The target was a Verrucomicrobiota protein containing a transglutaminase-like domain, a putative cysteine protease.

Target sequence: MRFRVSHTTQYKYSQPASESFAELRVWPQSNASQQVLKRELIVKPDTVIDHYVDYFGNNVEFFSIPYRHGELTVTSVAEVETCVVNPPAVVLETQVGEARQIFNSAQYQHYEFLQPSSLVPLNQHQSIRKRFFKQADEIGKALLELNSWIFKSFEYESGVTDISTPISQVVKERRGVCQDFAHLMLAILRSNGIPARYVSGYIEAFDPDLVDPEMIGAAASHAWVEVYLPGGTWWGLDPTNNQTAGERHVVVAVGRDYNDVAPMRGTYKGANDQKLNVMVELKRKPSETVSV

Starting minibinder: MTEEERAERRALLAEEYMRVRDEWFEKNARFMELFRRAMALLKSDEDNDAELAEVLAEMKEYRAILRELSNIMNELRRQIAE

Computed backbone of the complex, before any changes:
């Protein structure tokens, strides 16, 4: 599928800010399942943008605005072509016990994704952890079982959690958003010896008539999980929607947890209050008729 | 190259990767300290323009270090995959 994504973040200050700076992770990756065809970042007021690729392979952009401004608008525009990359059936049929042995013998490719992180502690939820990933289970079926269990057991509800809400509270209350479900899934996977990483990106909205105009951007922004398979590839799983990550999922950044992939981090000086508006628009474009 | 030679090469490359990874996380922790300090200086009512300028300059130096370490790790991943 082919998409145009537009991600706009706007700050309007109660009085002009004298300085601001930001770090951005809103440039989608090119990988085995997607290709970035075009990309542009527009910052108003105009500024110099620095770029590097971080440890996880994410595109990182940074800027500062060392002068007075009444508002800051950051717009990332990209055209991305996605395709389905399915794991081979033989890989998914690997027993969990064998998969763990494979993972233990090749740690350099996935080491950080077996470790606890600041938002994904591993010493919790022992009874939940033990329900999944028995030695003789086929890993593909066990992964889908966990994905479905989170979908069925938890209610999606915006506004009940924030980035600092611990997984233990999410488990107790059985309510959260895609970030919470991704972090919970990571905790269960890593504690079972299965390497897994947090994914920040976008998903195509299915019901635009139910989406508040201010929420259209938030509704298209999404978080899910990628799991390292015994074949050496990553497989996307979306517990919020009980799906594998498909052509409608656009990957932007990956990491240990949300702190490695936050779309924008920054601040400003000289104003007491600000209004933040976020608009994310993900539009399907027609596939061009192209000779192969 | 024999399979034994490939496995030995991968082991040496993986060891180097882990060393560079540890350095990256060490430098990133220092960068995050500077980031938090810049945030605090920006929220303060005090006149701290000189200290803020120094912190931002040091953050720029750490971004360059992190970029180089990330490039080294990306190259090591590529070599290990060969």
């Amino acid at each position: 599928m082919r998409f145009r994504v537009s991600h706009t973040t706007q700050y309007k200050y109660s009085q002009p800010a004298s300085e601001s700076f930001a770090e951005l992770r809103v440039w989608p990756q090119s990988n085995a399942s997607q290709q970035v065809l075009k990309r542009e970042l527009i910052v108003k007021p105009d500024t110099v943008i620095d770029h590097y690729v971080d440890y996880f392979g994410n595109n990182v952009e940074f800027f500062s605005i060392p002068y007075r401004h009444g508002e800051l608008t950051v717009t990332s525009v990209a055209e991305v072509e996605t395709c389905v990359v399915n794991p081979p059936a033989v890989v998914l049929e690997t027993q969990v016990g064998e998969a763990r042995q494979i993972f233990n013998s090749a740690q350099y490719q996935h080491y950080e994704f077996l470790q606890p992180s600041s938002l994904v502690p591993l010493n919790q939820h022992q009874s939940i952890r033990k329900r999944f990933f028995k030695q003789a289970d086929e890993i593909g079926k066990a992964l889908l079982e966990l994905n479905s269990w989170i979908f069925k057991s938890f209610e999606y509800e915006s506004g009940v959690t924030d980035i600092s809400t611990p997984i233990s509270q999410v488990v107790k209350e059985r309510r959260g958003v895609c970030q919470d479900f991704a972090h919970l899934m990571l905790a269960i996977l890593r504690s079972n010896g299965i390497p897994a990483r947090y994914v920040s990106g976008y998903i195509e909205a299915f019901d635009p008539d139910l989406v508040d105009p201010e929420m259209i951007g938030a509704a298209a922004s999404h978080a899910w999980v990628e799991v390292y398979l015994p074949g050496g590839t990553w497989w996307g799983l979306d517990p919020t929607n009980n799906q594998t990550a498909g052509e409608r999922h656009v990957v932007v950044a990956v990491g240990r947890d949300y702190n490695d992939v936050a779309p924008m981090r920054g601040t400003y000086k000289g104003a007491n209050d600000q209004k933040l508006n976020v608009m994310v628009e993900l539009k399907r474009k027609p596939s061009e008729t192209v000779s192969v | 190259m024999t399979e034994e030679e490939r496995a030995e090469r991968r082991a040496l490359l993986a060891e180097e990767y882990m060393r560079v990874r540890d350095e990256w996380f060490e430098k990133n922790a220092r960068f995050m300290e500077l980031f938090r300090r810049a945030m605090a200086l920006l929220k303060s009512d005090e006149d701290n323009d000189a200290e803020l300028a120094e912190v931002l300059a040091e953050m720029k130096e750490y971004r360059a270090i992190l970029r180089e370490l990330s490039n080294i790790m990306n190259e090591l991943r590529r070599q290990i995959a060969e």

All structures were predicted, and the effect of each substitution was inferred from the modelled interface rather than measured.

The first step was M39Q, in the binder's first helix, where Met39 lay against the target's Phe21, Gly266 and Thr267. Predicted binding was essentially unchanged, and the starting sequence remained the working design. Gln39 kept only the Thr267 contact, while the binder's Phe25 picked up the target's Phe56, so the loss and the gain may have cancelled.

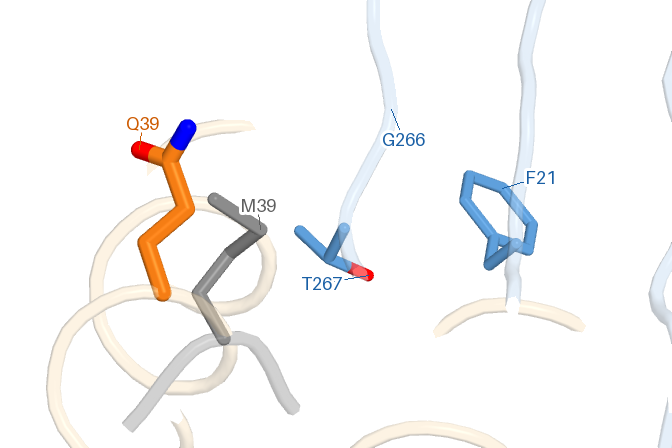
M39Q, with the old side chain in gray, the new one in orange, and the target's Phe21, Gly266 and Thr267 in blue. Each close-up shows one of several predicted models, with close polar atoms joined by dashes; some don't hold up in repeat predictions, and the text doesn't count them.

R21K changed an arginine earlier in the same helix that rested on the target's Tyr55 and Tyr111. The variant was a far better predicted binder and became the working design. Lys21 kept Tyr55 and traded Tyr111 for a salt bridge with the target's Glu112, and the binder's Phe25 again reached the target's Phe56. Since both side chains are positive, the benefit probably came from geometry, with the shorter lysine placing its charge closer to the carboxylate.

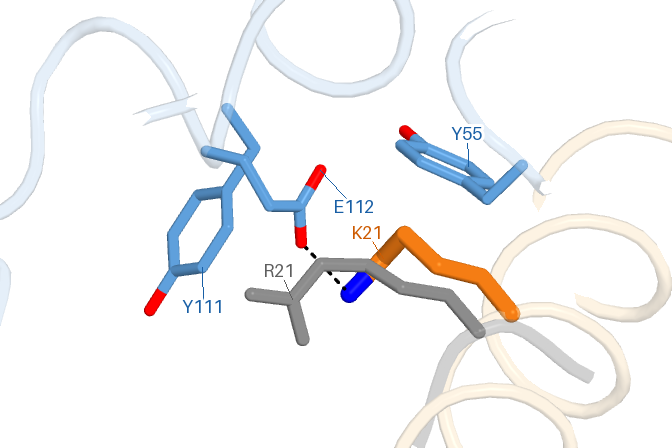
R21K beside the target's Tyr55, Tyr111 and Glu112.

In the second helix, M73D replaced a methionine that also leaned on the target's Tyr55. This was predicted to diminish binding sharply and was set aside. The complex could not be modelled reliably, so there were no new contacts to inspect. A short, charged aspartate is costly to strip of water and was presumably a poor cover for an aromatic ring.

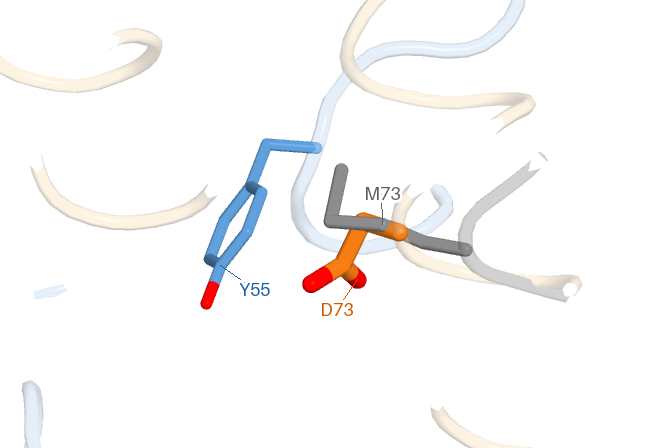
M73D and the target's Tyr55.

K21E reversed the charge of the binder's Lys21, which touched the target's Tyr55 and paired with Glu112. The result was a much poorer predicted binder, and lysine stayed. No trustworthy placement of the binder emerged, but the likely cause was that an attraction to Glu112 had become a repulsion.

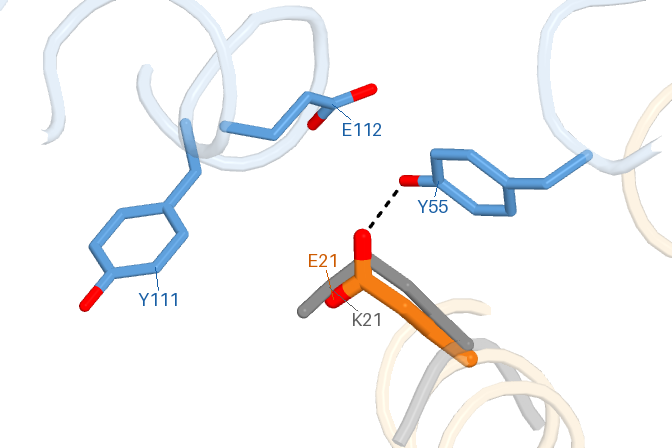
K21E with Tyr55, Tyr111 and Glu112 of the target.

Next came R67K in the second helix. Arg67 formed a salt bridge with the target's Asp50, hydrogen bonded to the backbone of its His51 and lay against its Tyr52. The substitution made little difference to predicted binding and was not carried forward. Lys67 retained only Tyr52, and the binder's Asp22 came near the like charge of the target's Glu112. The arginine's polar contacts apparently mattered less than their appearance suggested.

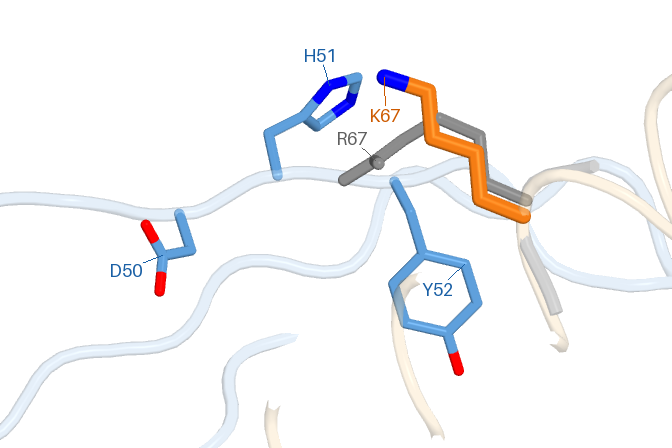
R67K next to the target's Asp50, His51 and Tyr52.

F25L altered a first-helix phenylalanine nestled among the target's Tyr55, Phe56, Glu112 and Arg256. It was predicted to diminish binding severely, so Phe25 was retained. The modelled complex was too uncertain to interpret. Leucine is also hydrophobic, which suggests that this site depended on the size and flat face of the ring.

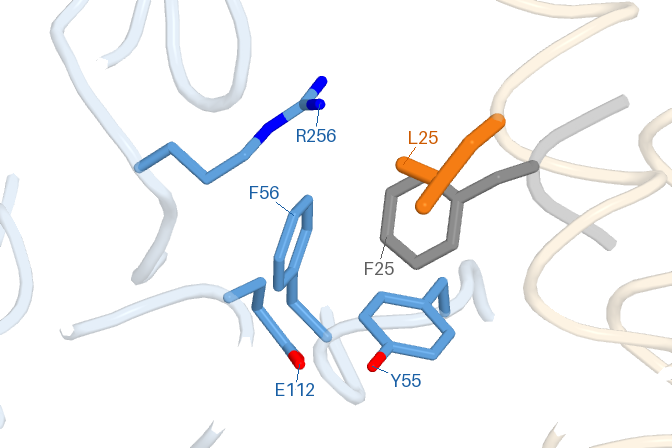
F25L among the target's Tyr55, Phe56, Glu112 and Arg256.

Near the end of the first helix, L42A shortened a leucine that contacted the target's Glu19, Phe21, Thr267, Tyr268 and Lys269. The substitution was predicted to boost binding greatly, and it joined R21K in the working design. Ala42 touched only Phe21, but the backbone of the binder's Ser44 now hydrogen bonded to Lys269, and the binder's Phe35 reached the target's Gly266. Removing bulk may have let the helix settle more comfortably against the target's strands; a side chain with many neighbours can also be crowding them.

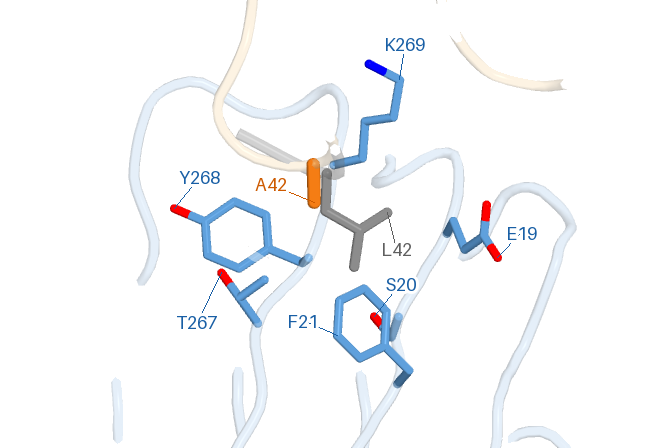
L42A with the target's Glu19, Phe21, Thr267, Tyr268 and Lys269.

L52N put an amide early in the second helix, where Leu52 rested against the target's Glu19. This made a far poorer predicted binder and was dropped. Asn52 lay against the target's Lys269 instead. The binder's Ala38 and Met39 left the target's Phe21 as its Phe31 moved onto that ring, and its Phe35 exchanged the target's Glu23 for Thr267. Leucine probably helped to seat both helices over this patch in a way that polar asparagine could not.

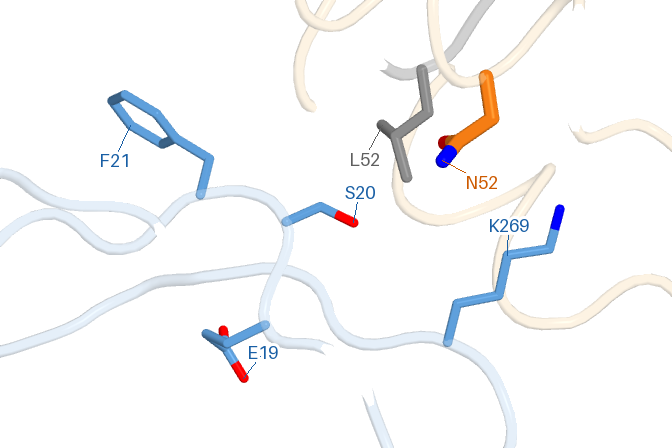
L52N near the target's Glu19, Ser20, Phe21 and Lys269.

R63V removed a second-helix arginine that paired with the target's Asp50 and lay across its Tyr52 and Phe62. Binding was predicted to diminish, and Arg63 stayed. Val63 kept both aromatic contacts but could not form the salt bridge, the likeliest source of the penalty. Elsewhere the binder's Met18 lost the target's Tyr111, and new contacts from the binder's Ala42, Leu56 and Lys60 evidently did not compensate.

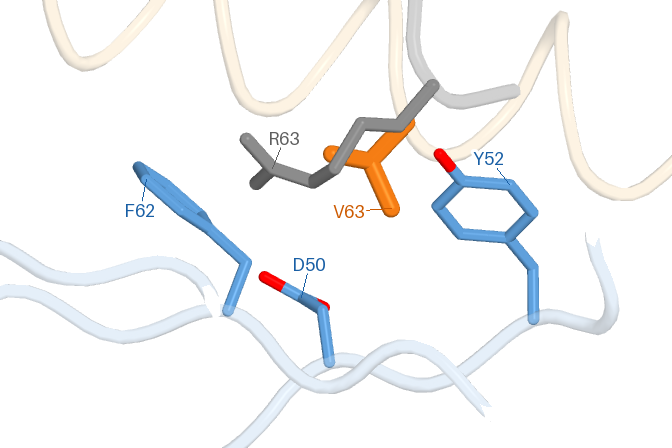
R63V with Asp50, Tyr52 and Phe62 of the target.

At the start of the second helix, D49W replaced an aspartate that only grazed the target's Lys269. The variant was a comparable predicted binder, leaving the working design as it was. Trp49 lay against the target's Ser18 and Lys269, but this extra contact, perhaps too peripheral to matter, brought no evident benefit.

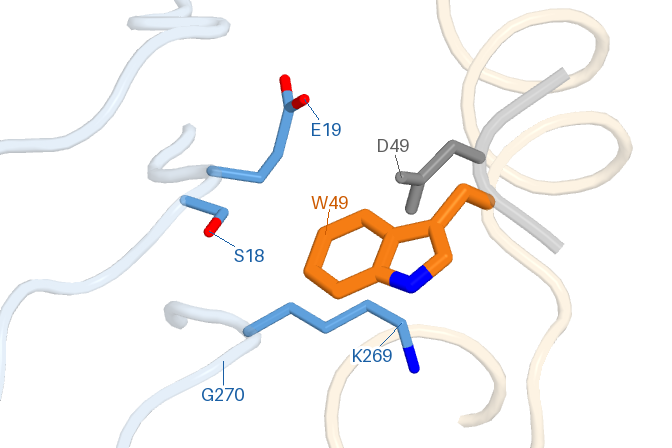
D49W beside the target's Ser18, Glu19, Lys269 and Gly270.

D49E lengthened the same aspartate, with its glancing contact to the target's Lys269, by one methylene. Predicted binding again held about level, and Asp49 was kept. Glu49 made fuller contact with the lysine. With an acid and a large aromatic both tolerated, the position seemed to contribute little.

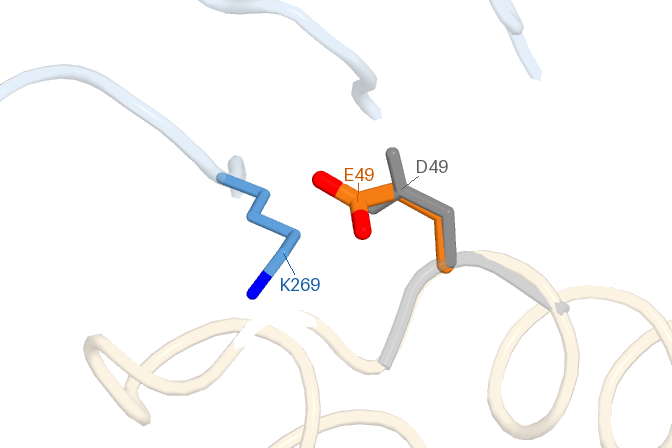
D49E and the target's Lys269.

L56F enlarged a second-helix leucine that sat on the target's Phe21. The variant was a poorer predicted binder and was not adopted. The new ring touched the target's Glu19, Phe21 and Thr267, and the binder's Met59 also reached Phe21. However, the binder's Ala38 and Met39 lost Phe21, and its Phe35 lost the target's Glu23, just as with L52N. The larger side chain seemed to gain its contacts at the first helix's expense.

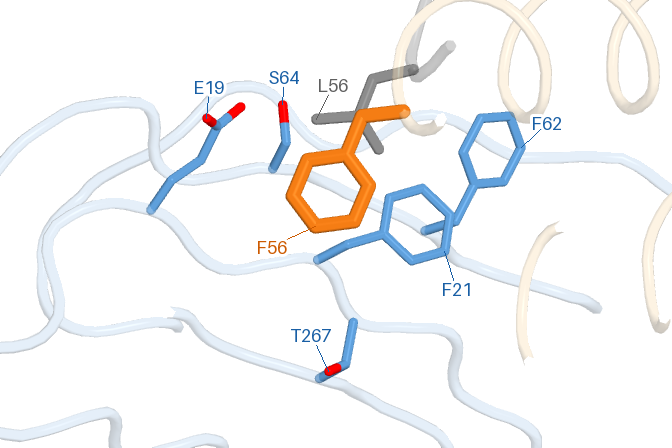
L56F among the target's Glu19, Phe21, Phe62, Ser64 and Thr267.

Further along the second helix, S70V replaced a serine that hydrogen bonded to the backbone of the target's Val53. This step was predicted to boost binding, and Val70 entered the working design. The valine rested on the target's Asp54, and the binder's Leu52 gained the target's Phe21. Hydrogen bonds from the binder's Ser44 and Arg77 disappeared along with that of Ser70, and its Asp22 approached the target's Glu112, so the contacts alone did not clearly explain the gain. Added nonpolar packing may have outweighed bonds that water could readily replace.

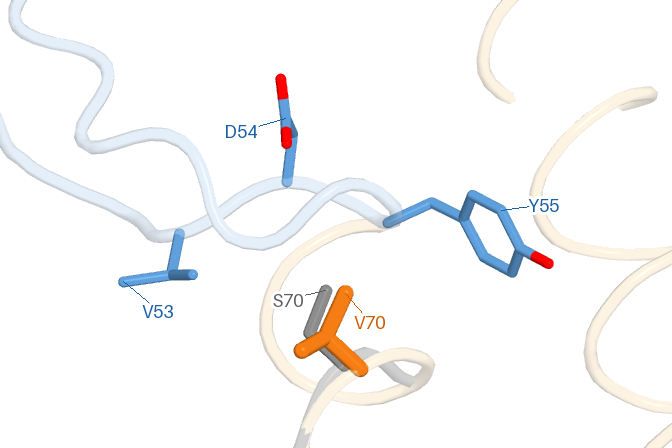
S70V alongside the target's Val53, Asp54 and Tyr55.

L56H returned to the binder's Leu56, still lying on the target's Phe21. The substitution was predicted to diminish binding, and leucine was retained. His56 hydrogen bonded to the target's Glu19 but left Phe21. As with L56F, the binder's Met59 moved onto Phe21 while its Ala38 and Met39 came away, and its Phe35 lost the target's Glu23. A rigid ring here, polar or not, appeared to disturb the neighbouring packing.

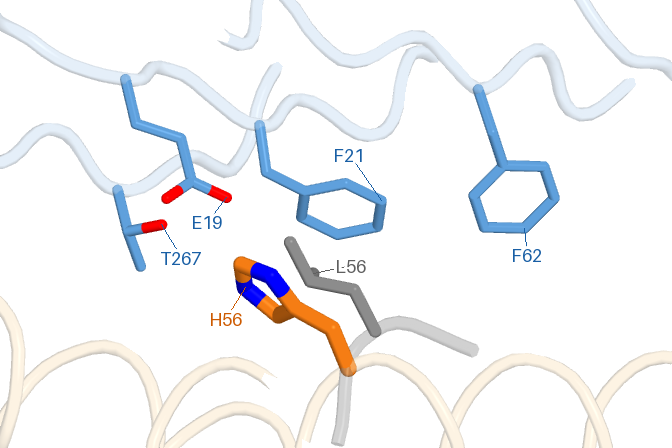
L56H with the target's Glu19, Phe21, Phe62 and Thr267.

L56R exchanged that same leucine on the target's Phe21 for a long, positive side chain. It too gave a poorer predicted binder and was not kept. Arg56 formed a salt bridge with the target's Glu19, but neither it nor the binder's Leu52 touched Phe21, and the binder's Met39 lost the target's Gly266. Together, the variants at position 56 suggested that leucine's fit against Phe21 was worth more than any contact gained with Glu19.

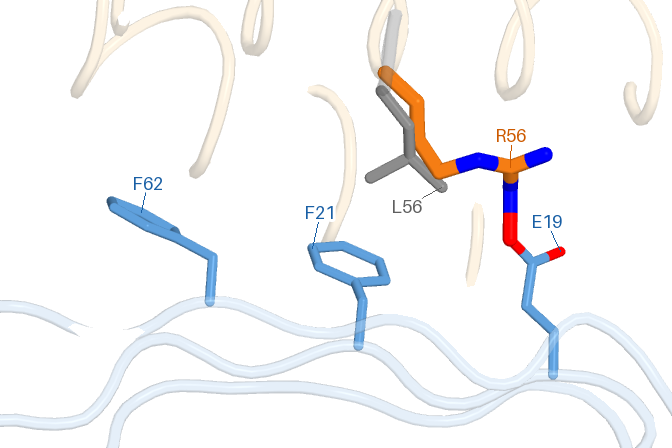
L56R near the target's Glu19, Phe21 and Phe62.

The best design overall carried R21K, L42A and S70V. It was a far better predicted binder than the start, with a confidently modelled interface.

Final sequence: MTEEERAERRALLAEEYMRVKDEWFEKNARFMELFRRAMALAKSDEDNDAELAEVLAEMKEYRAILRELVNIMNELRRQIAE

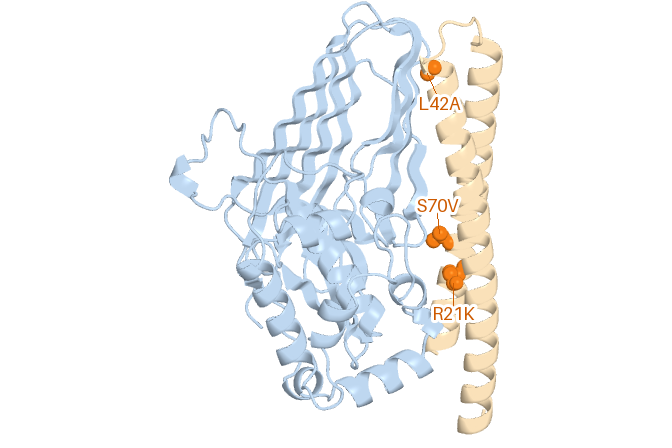
The whole final complex, with the target in pale blue, the binder in pale orange, and the side chains of Lys21, Ala42 and Val70 as orange spheres.

The predictions favored a binder that covered two aromatic patches on the target. Around the target's Tyr55, they preferred an aromatic ring at binder position 25, a hydrophobic methionine at 73, and a lysine at 21 to pair with the target's Glu112. Around the target's Phe21, where the binder's Phe35, Ala38 and Met39 lay, they preferred a small residue at 42 and leucines at 52 and 56. Between the patches, they favored arginine at 63, facing the target's Asp50, and valine at 70, against its Asp54. Binder positions 39, 49 and 67 tolerated the substitutions tried. The changes to avoid, by these predictions, were acids at 21 or 73, loss of the ring at 25 or the charge at 63, a polar residue at 52, and bulkier or polar residues at 56, even when they added contacts of their own.